# A helical minibinder against an HTH cro/C1-type protein

The starting design is a 76-residue minibinder that lays two helices across its target, an HTH cro/C1-type domain-containing protein from Pseudomonadota. All structures here are computed, and every verdict on binding is a prediction drawn from the modelled interface, not a measurement.

Target: MRLQEIGGLIRKARTAHGLTQAGLAESAGLSRTTLNQLENGLFPDLGVKKMQNVLDRLGLDLSVVPSPKSRGPDYVRMACVTANVPYRHALTEDELVHALLSGKVPRNRGPHLRRLFEEAPRALLDGLALQVGGWARPGKVASNLARLSQALNISQ

Starting design: DDDDEEEAIEILREFFKRLLRRYLREYRRRRRGGGDDDDPEDLRYRLKELFKILFYEFGGDDDDFMDEFEYILFSQ

Predicted complex (target, then binder):
């Protein structure tokens, strides 16, 4: 499970409890901006204690389980490997996910994303969009793919 | 539905096979040409990652991974 996936679960639970972002953030000792970034998968690092405080307010708990072998294809990993084949300095999976969730090209990673979009078959890009799209609000990843494509075309 | 998924998986398998062959050609070229600006461990790591996708993501077995990877490297 990626940390960005937890953000989507928090948003669903908050909405189901009828809480505002501001209300939940206040009760969990976070700024509204921090909670918004967490829910959108854009917060780069949140301590485990702060995460648990948020989850406690939502009636959720953390557990540690073995990683399942049959989780299905990992399109984020496949996309990173595709993007990185010709390059020494690697695009990380977190950088790729952040780009899809923010619509912004990671610093010094334009060539990697261009390679991915130009070379990957549709099946890979569709699987990637579906996987990351499940962690965000409907339509967010599709909109950000268009923004990334536009930024990369302008750069070329 | 299941037929479309199987077709998509086959497309991906063939795509990664093509990437592996291209990367192997690049790896051999750099090794033959004395690629001074590349770390040999970095190139080997990247080759291993491509093979891992073909071996595990498309139905490989954990027990044979390193033997098959080493075979590919040394059979060339």

On the binder's first helix, L12 rests on target A123 and L124, F15 on T82 and the E119 to P121 stretch, F16 on M78, L19 on T82, and Y23 on V85. Binder R22 pairs with target E119. From the second helix and the loop after it, L50, I53, E57 and F58 cover a hydrophobic ridge formed by target M78, V81 and V85. Binder E49 and K52 lie near target R77, while binder D37, D38 and R46 reach the target loop around R88.

Each step mutates the running best, which at first is this design.

## The hydrophobic ridge and the R88 loop

Step 1 makes F15W/D38E/F58Y, and the modelled interface deteriorates. Binder F15 lies against target T82, E119, A120 and P121, D38 forms a salt bridge with R88, and F58 covers M78. The variant cannot be placed reliably, so its contacts are unknown. Each mutation keeps the general chemistry but enlarges the side chain, which might disturb a close fit. The starting design stays.

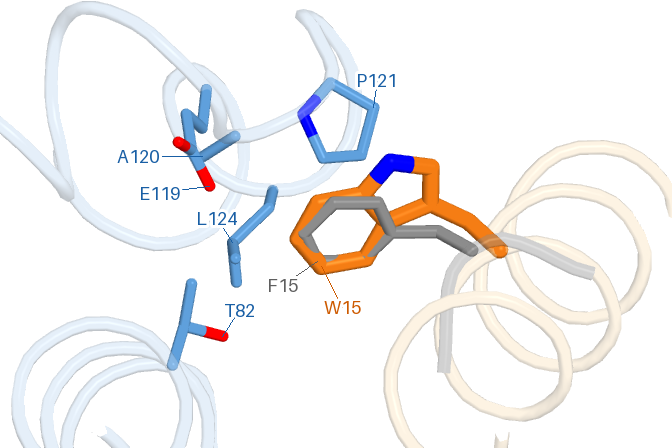
F15W beside target T82, E119, A120 and P121, with the old side chain in gray, the new one in orange and target residues in blue. The close-ups each come from a single predicted structure, whose polar contacts are dashed; the discussion ignores those that don't recur across predictions.

With L19F/R46H in step 2, the modelled interface deteriorates sharply. Binder L19 sits on target T82, and R46 hydrogen-bonds to the backbone of target N84, Y87 and R88. No convincing arrangement emerges for the variant. Histidine is probably too short to span those backbone groups, though a bulkier ring at 19 could also contribute.

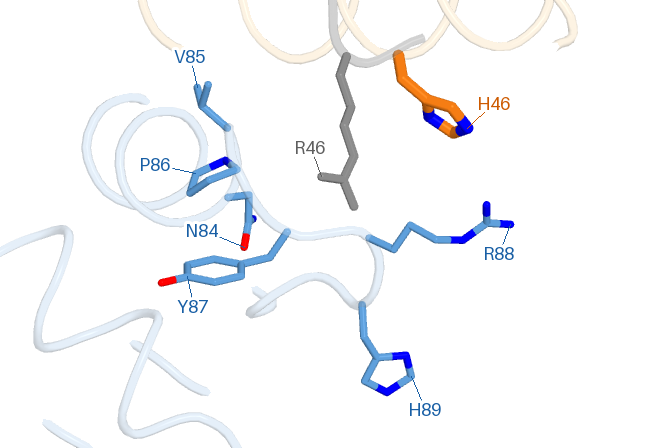
R46H beside target N84 through H89, with the variant laid onto the earlier design's pose.

Step 3 tries D1S/I53V, and the modelled interface improves. Neither aspartate nor serine at the binder's N terminus keeps any contact with the target. V53 touches target M78 and V81 just as isoleucine does, so the contacts alone do not explain the gain. One less carbon may let the helix settle better on the ridge, but the two mutations are not tested apart. Both enter the running best.

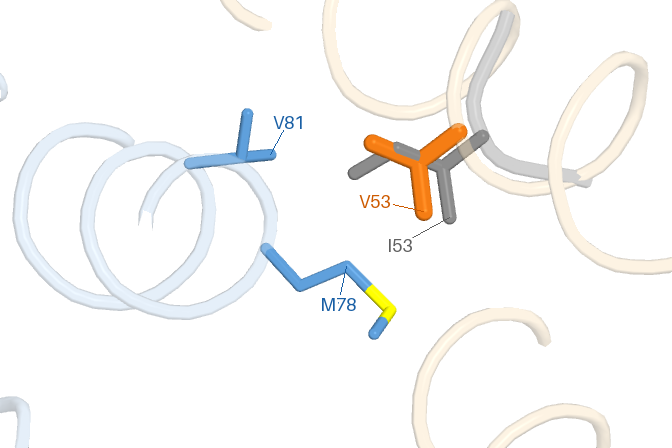
I53V with target M78 and V81.

## Charged side chains around the ridge

R46M/E49L, in step 4, brings a large deterioration of the modelled interface. In the running best, binder R46 leans on target N84 and V85 as well as making its backbone hydrogen bonds, while E49 now only grazes V81. The variant has no dependable placement. Methionine can imitate arginine's aliphatic stem but cannot donate its hydrogen bonds, a plausible cause that is entangled here with E49L.

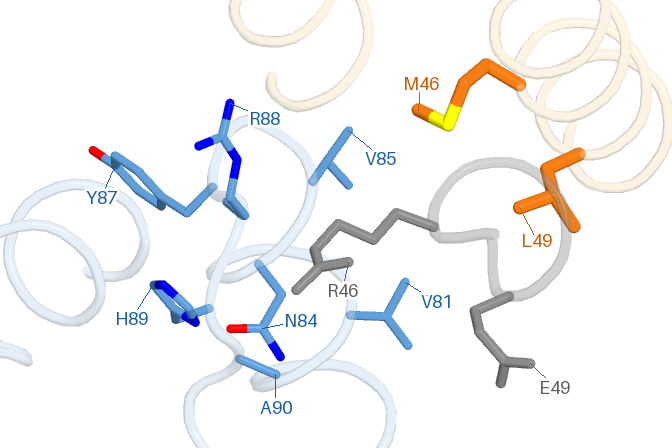
R46M/E49L overlaid on the earlier pose, near target V81, N84, V85, Y87 and R88.

Step 5 makes R22W alone, and the modelled interface deteriorates severely. Binder R22 forms a salt bridge with target E119 despite lying close to the like charge of R115. With tryptophan, the binder's position becomes uncertain. Any relief from repulsion seems outweighed by losing the salt bridge, by having to fit a rigid indole between charged residues, or by both.

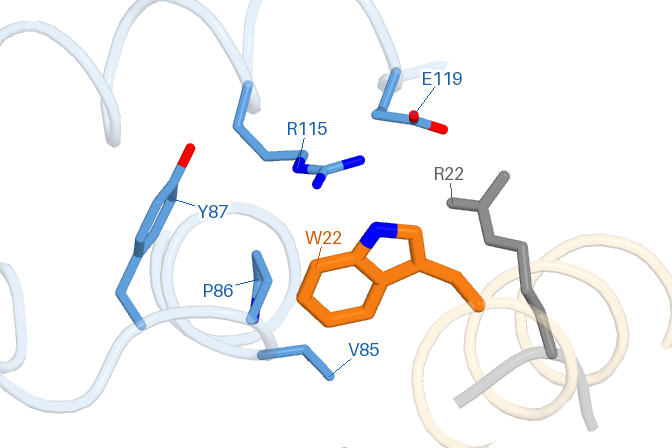
R22W overlaid on the earlier pose, with target V85, P86, Y87, R115 and E119.

Step 6 is another single mutation, R46E, and again the modelled interface deteriorates greatly. The complex cannot be modelled with confidence, and this time the loss belongs to position 46 alone. Arginine's guanidinium offers donors to the backbone carbonyls of target N84, Y87 and R88, whereas glutamate offers only acceptors. A need for a long side chain with several donors would account for histidine, methionine and glutamate alike. R46 stays.

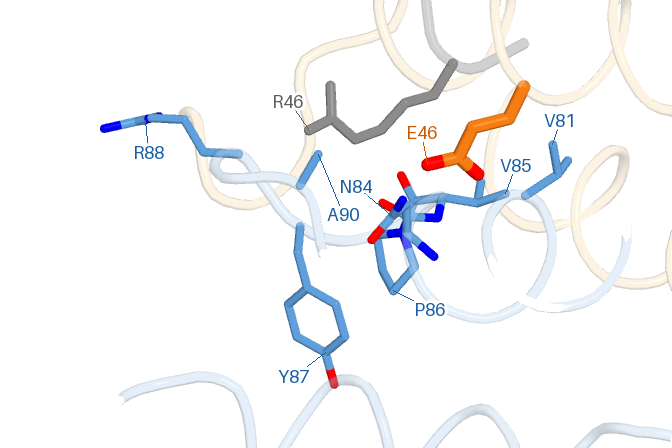
R46E superposed on the earlier pose, among target N84, V85, Y87 and R88.

In step 7, Y56E improves the modelled interface. The binder's tyrosine has no lasting contact with the target, but glutamate forms a salt bridge with target R77. The likely benefit is that an idle position now complements a positive charge beside the ridge. E56 is carried forward with S1 and V53.

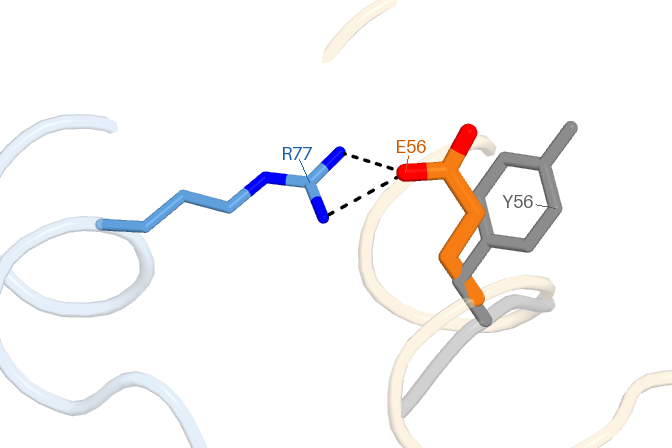
Y56E and target R77.

## The ridge and the binder's N terminus

Step 8 introduces L50Q/F58R, and the modelled interface deteriorates steeply. Binder L50 covers target V81 and F58 covers M78, and no trustworthy contacts can be read for their replacements. Both mutations put polar groups where hydrophobic surfaces meet, which probably costs hydration without supplying a partner. Their separate effects are unknown.

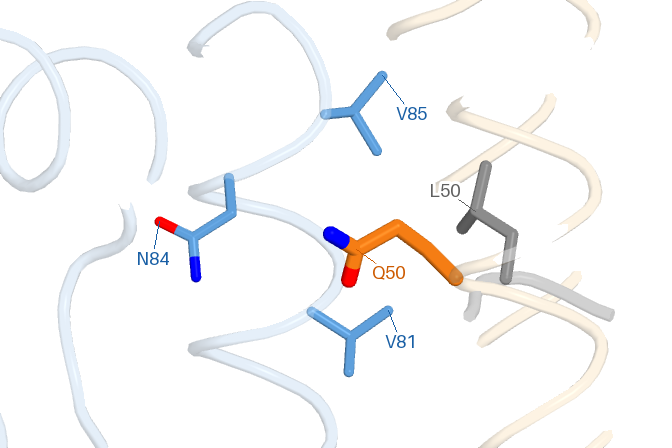
L50Q facing target V81, N84 and V85.

D2N, in step 9, leaves the modelled interface essentially unchanged. Neither side chain holds a contact with the target, consistent with a charge at this end of the binder mattering little. The mutation is not kept.

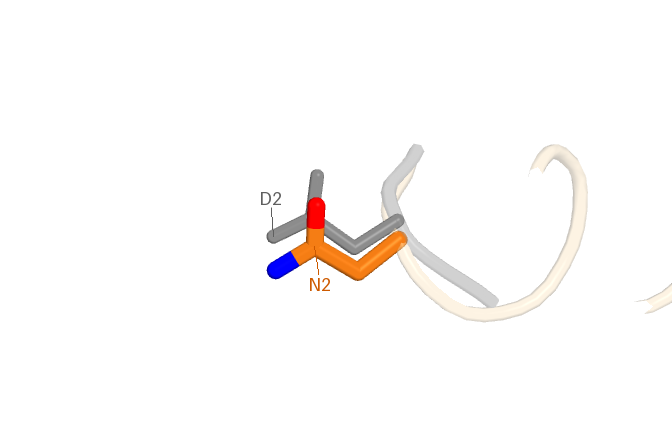
D2N, with no target residue near enough to be drawn.

Step 10 makes V53E, and the modelled interface deteriorates. Valine lies on target M78 and V81. Glutamate instead rests against R77 and forms a salt bridge with it, but also approaches the like charge of target E93. Elsewhere, binder I9, L12 and F16 gain contacts with target P73, M78 and V81 respectively, while R46 loses its hydrogen bond to N84 and its packing against N84 and V85. The new salt bridge apparently does not repay these losses, and V53 remains.

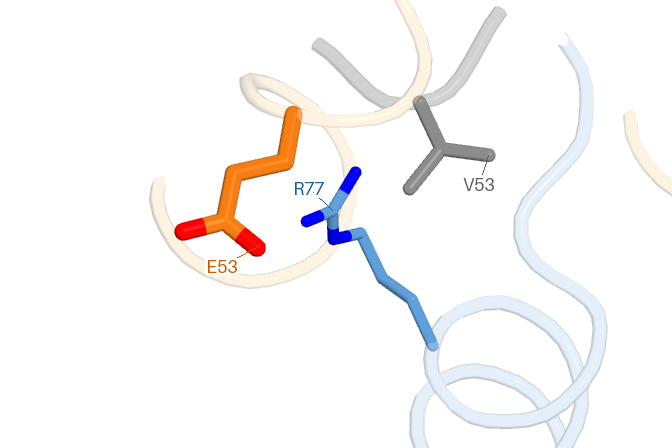
V53E beside target R77, with the old binder laid onto the new pose.

## The A123 and L124 patch and the edges of the site

Step 11 combines L12F/E49L, and the modelled interface deteriorates markedly. Binder L12 contacts target Y75, A123 and L124; phenylalanine keeps these and adds M78 and P121. L49 brushes target V81, as the glutamate does. Meanwhile binder V53 loses M78, and R46 trades packing on N84 for Y87. The larger ring may unseat the second helix, although E49L could share the blame. A side chain that touches more of the target does not guarantee a better interface.

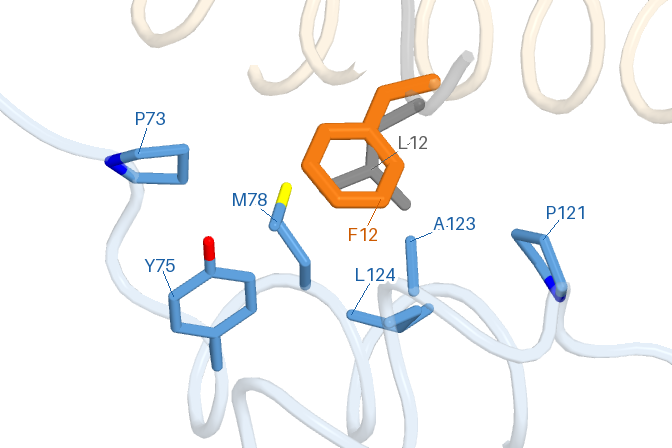
L12F among target Y75, M78, P121, A123 and L124.

After Y23V/L43M/F58L in step 12, the modelled interface holds about level. Binder Y23 lies against target V85 and hydrogen-bonds to R115, whereas valine only skims V85. M43 loses leucine's faint contact with V85, and L58 still covers M78. Binder E49 gains packing against target V81, and E57 against D74 and R77. Gains and losses may cancel, and the running best is retained.

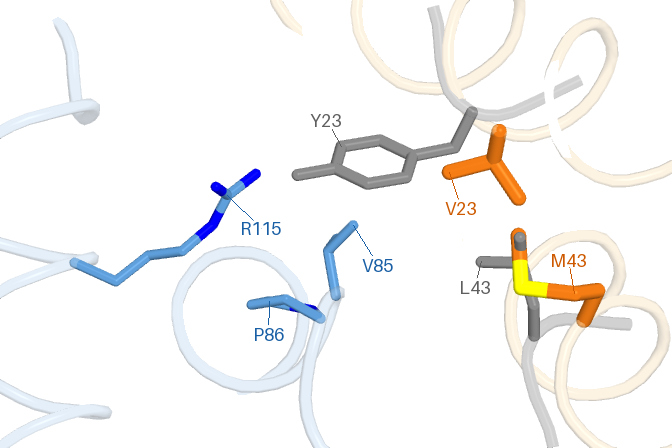
Y23V and L43M near target V85, P86 and R115.

Step 13, L12I/E56M/E57D, makes the modelled interface deteriorate sharply. Beforehand, binder L12 occupies its hydrophobic patch and both glutamates pair with target R77. E57 also touches M78 and hydrogen-bonds to the backbone of D74, despite that residue's like charge. The variant finds no clear position. Methionine removes a charge, aspartate shortens the reach and isoleucine branches closer to the backbone, and any of these could matter.

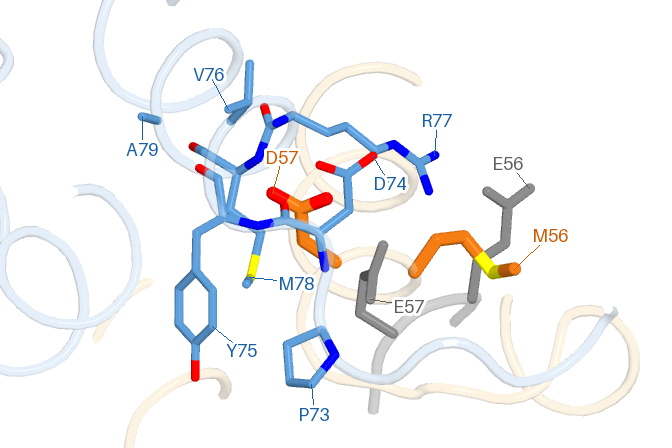
E56M and E57D overlaid on the earlier pose, alongside target P73 through A79.

With P40L in step 14, the modelled interface stays much the same. Neither proline nor leucine here engages the target steadily. Neighbouring binder D39 gains a salt bridge with target R88, perhaps too exposed to count for much. P40 stays.

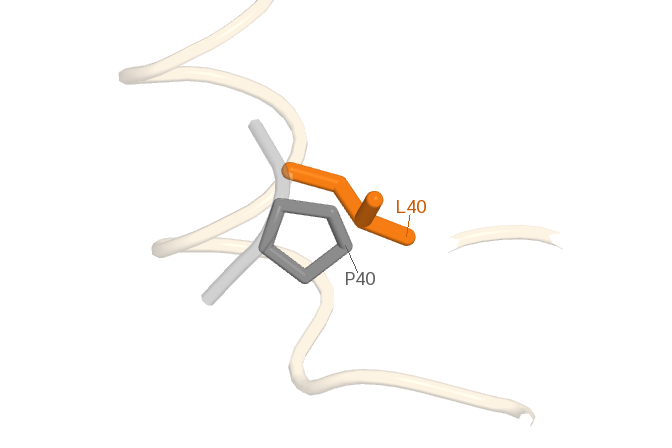
P40L, with no target residue within drawing range.

Step 15 makes L12F/R22N/E56D, and a severe deterioration of the modelled interface follows. The original residues supply packing on target Y75, A123 and L124 and salt bridges to E119 and R77. The variant's placement is too uncertain to show what survives. Extra bulk at 12, a lost charge at 22 and a shorter acid at 56 are all plausible causes.

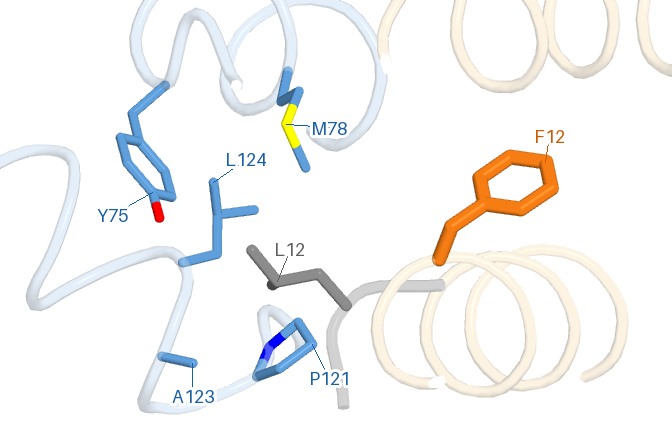
L12F with target Y75, M78, P121, A123 and L124.

Under L43V, in step 16, the modelled interface deteriorates. Binder L43 only just reaches target V85, and valine keeps no contact. That hardly explains the result, since M43 loses the same contact in step 12 with no net cost. Valine's lower helix propensity, compared with both leucine and methionine, is one possibility.

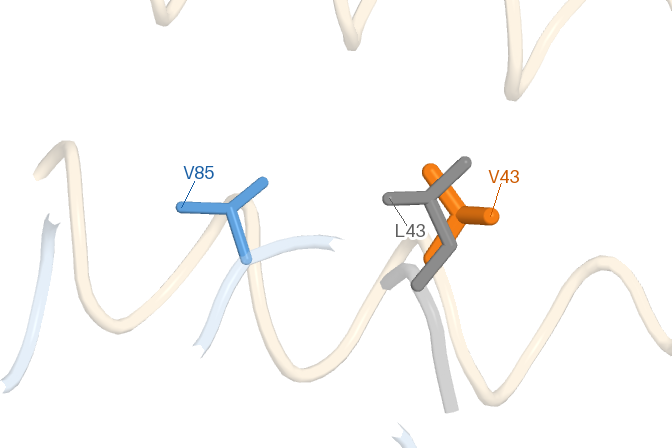
L43V near target V85.

Step 17 pairs L12V/F15E, and the modelled interface deteriorates heavily. Binder L12 and F15 cover adjoining target surfaces, from Y75, A123 and L124 across to P121, E119 and T82. The variant cannot be seated with any certainty. Valine shortens one hydrophobic contact, and glutamate replaces a ring with a negative charge near target E119, so both could hurt. The running best is still the design from step 7.

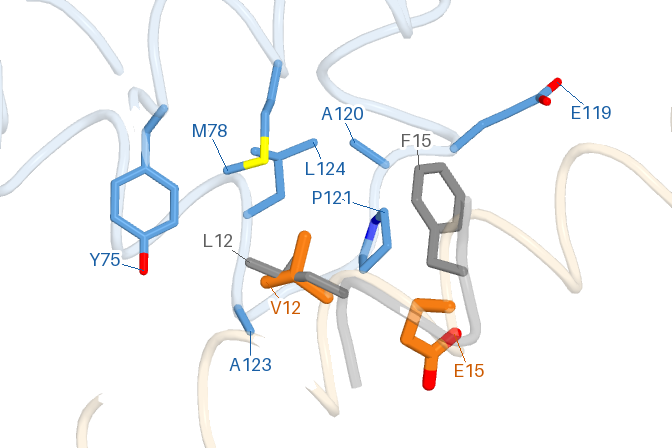
L12V/F15E facing target Y75, M78, E119, P121, A123 and L124.

## The P86 to R88 loop and the second helix

Step 18 makes D42F/K52G/F58L, and the modelled interface improves. Binder D42 rests on target R88 and forms a salt bridge with it; phenylalanine gives up that bridge but spreads over P86, Y87 and R88. Position 52 remains in marginal contact with target R77, though glycine removes a positive charge from its neighbourhood. L58 keeps the contact with M78. On the first helix, I9, I11 and L12 gain target P73, P121 and M78 respectively. Broader packing on the loop and less repulsion near R77 are both reasonable explanations, but neither is isolated. All three mutations are kept.

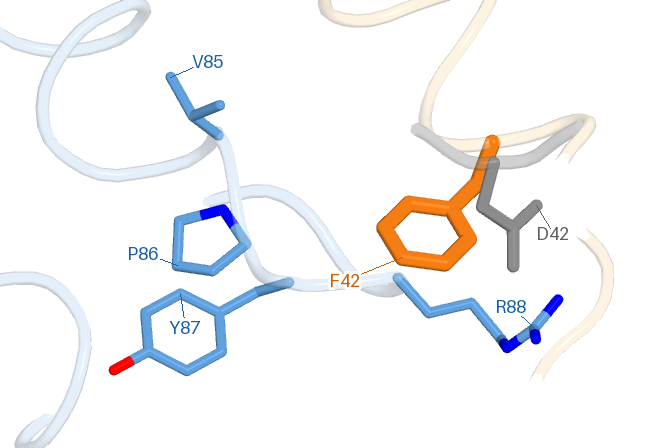
D42F against target V85, P86, Y87 and R88.

## What the target asks of a binder

The best design overall carries D1S/D42F/K52G/I53V/Y56E/F58L. Its modelled interface is greatly improved over the start and is predicted with confidence.

Final design: SDDDEEEAIEILREFFKRLLRRYLREYRRRRRGGGDDDDPEFLRYRLKELFGVLFEELGGDDDDFMDEFEYILFSQ

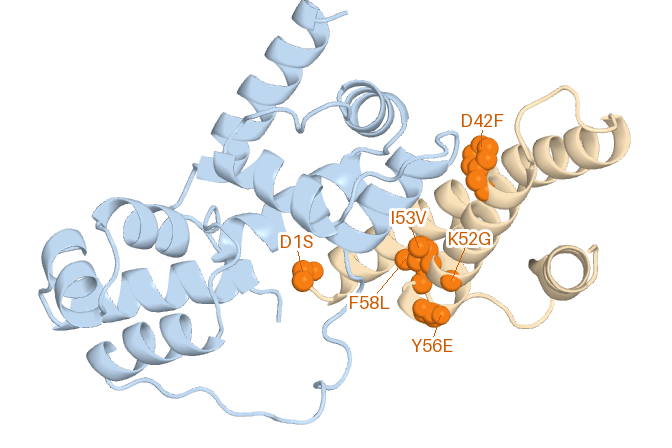
The whole final complex, with the target in pale blue, the binder in pale orange and side chains that differ from the start as orange spheres.

The predictions favor a hydrophobic centre with closely fitted side chains. Binder F16, L50, V53 and L58 cover the target ridge of M78, V81 and V85. Position 53 suits a small nonpolar residue, and 58 accepts leucine or phenylalanine. On the first helix, L12, F15 and L19 extend this surface over target T82, P121, A123 and L124. Every variant altering these three fares worse, though always with other mutations present.

Around that centre, the best-supported preferences are arginine at binder position 46 for the backbone of target N84, Y87 and R88, arginine at 22 for E119, and glutamate at 56, alongside E57, for R77. An aromatic ring at 42 and removal of the lysine at 52 are favored only as part of a combination.

The models argue against replacing either of those arginines, putting polar or charged groups into the hydrophobic centre, and using valine at 43. Added bulk at contacts that are already filled also looks risky. A new charge is expected to help at the rim, as at 56, where it can reach a partner without giving up existing packing.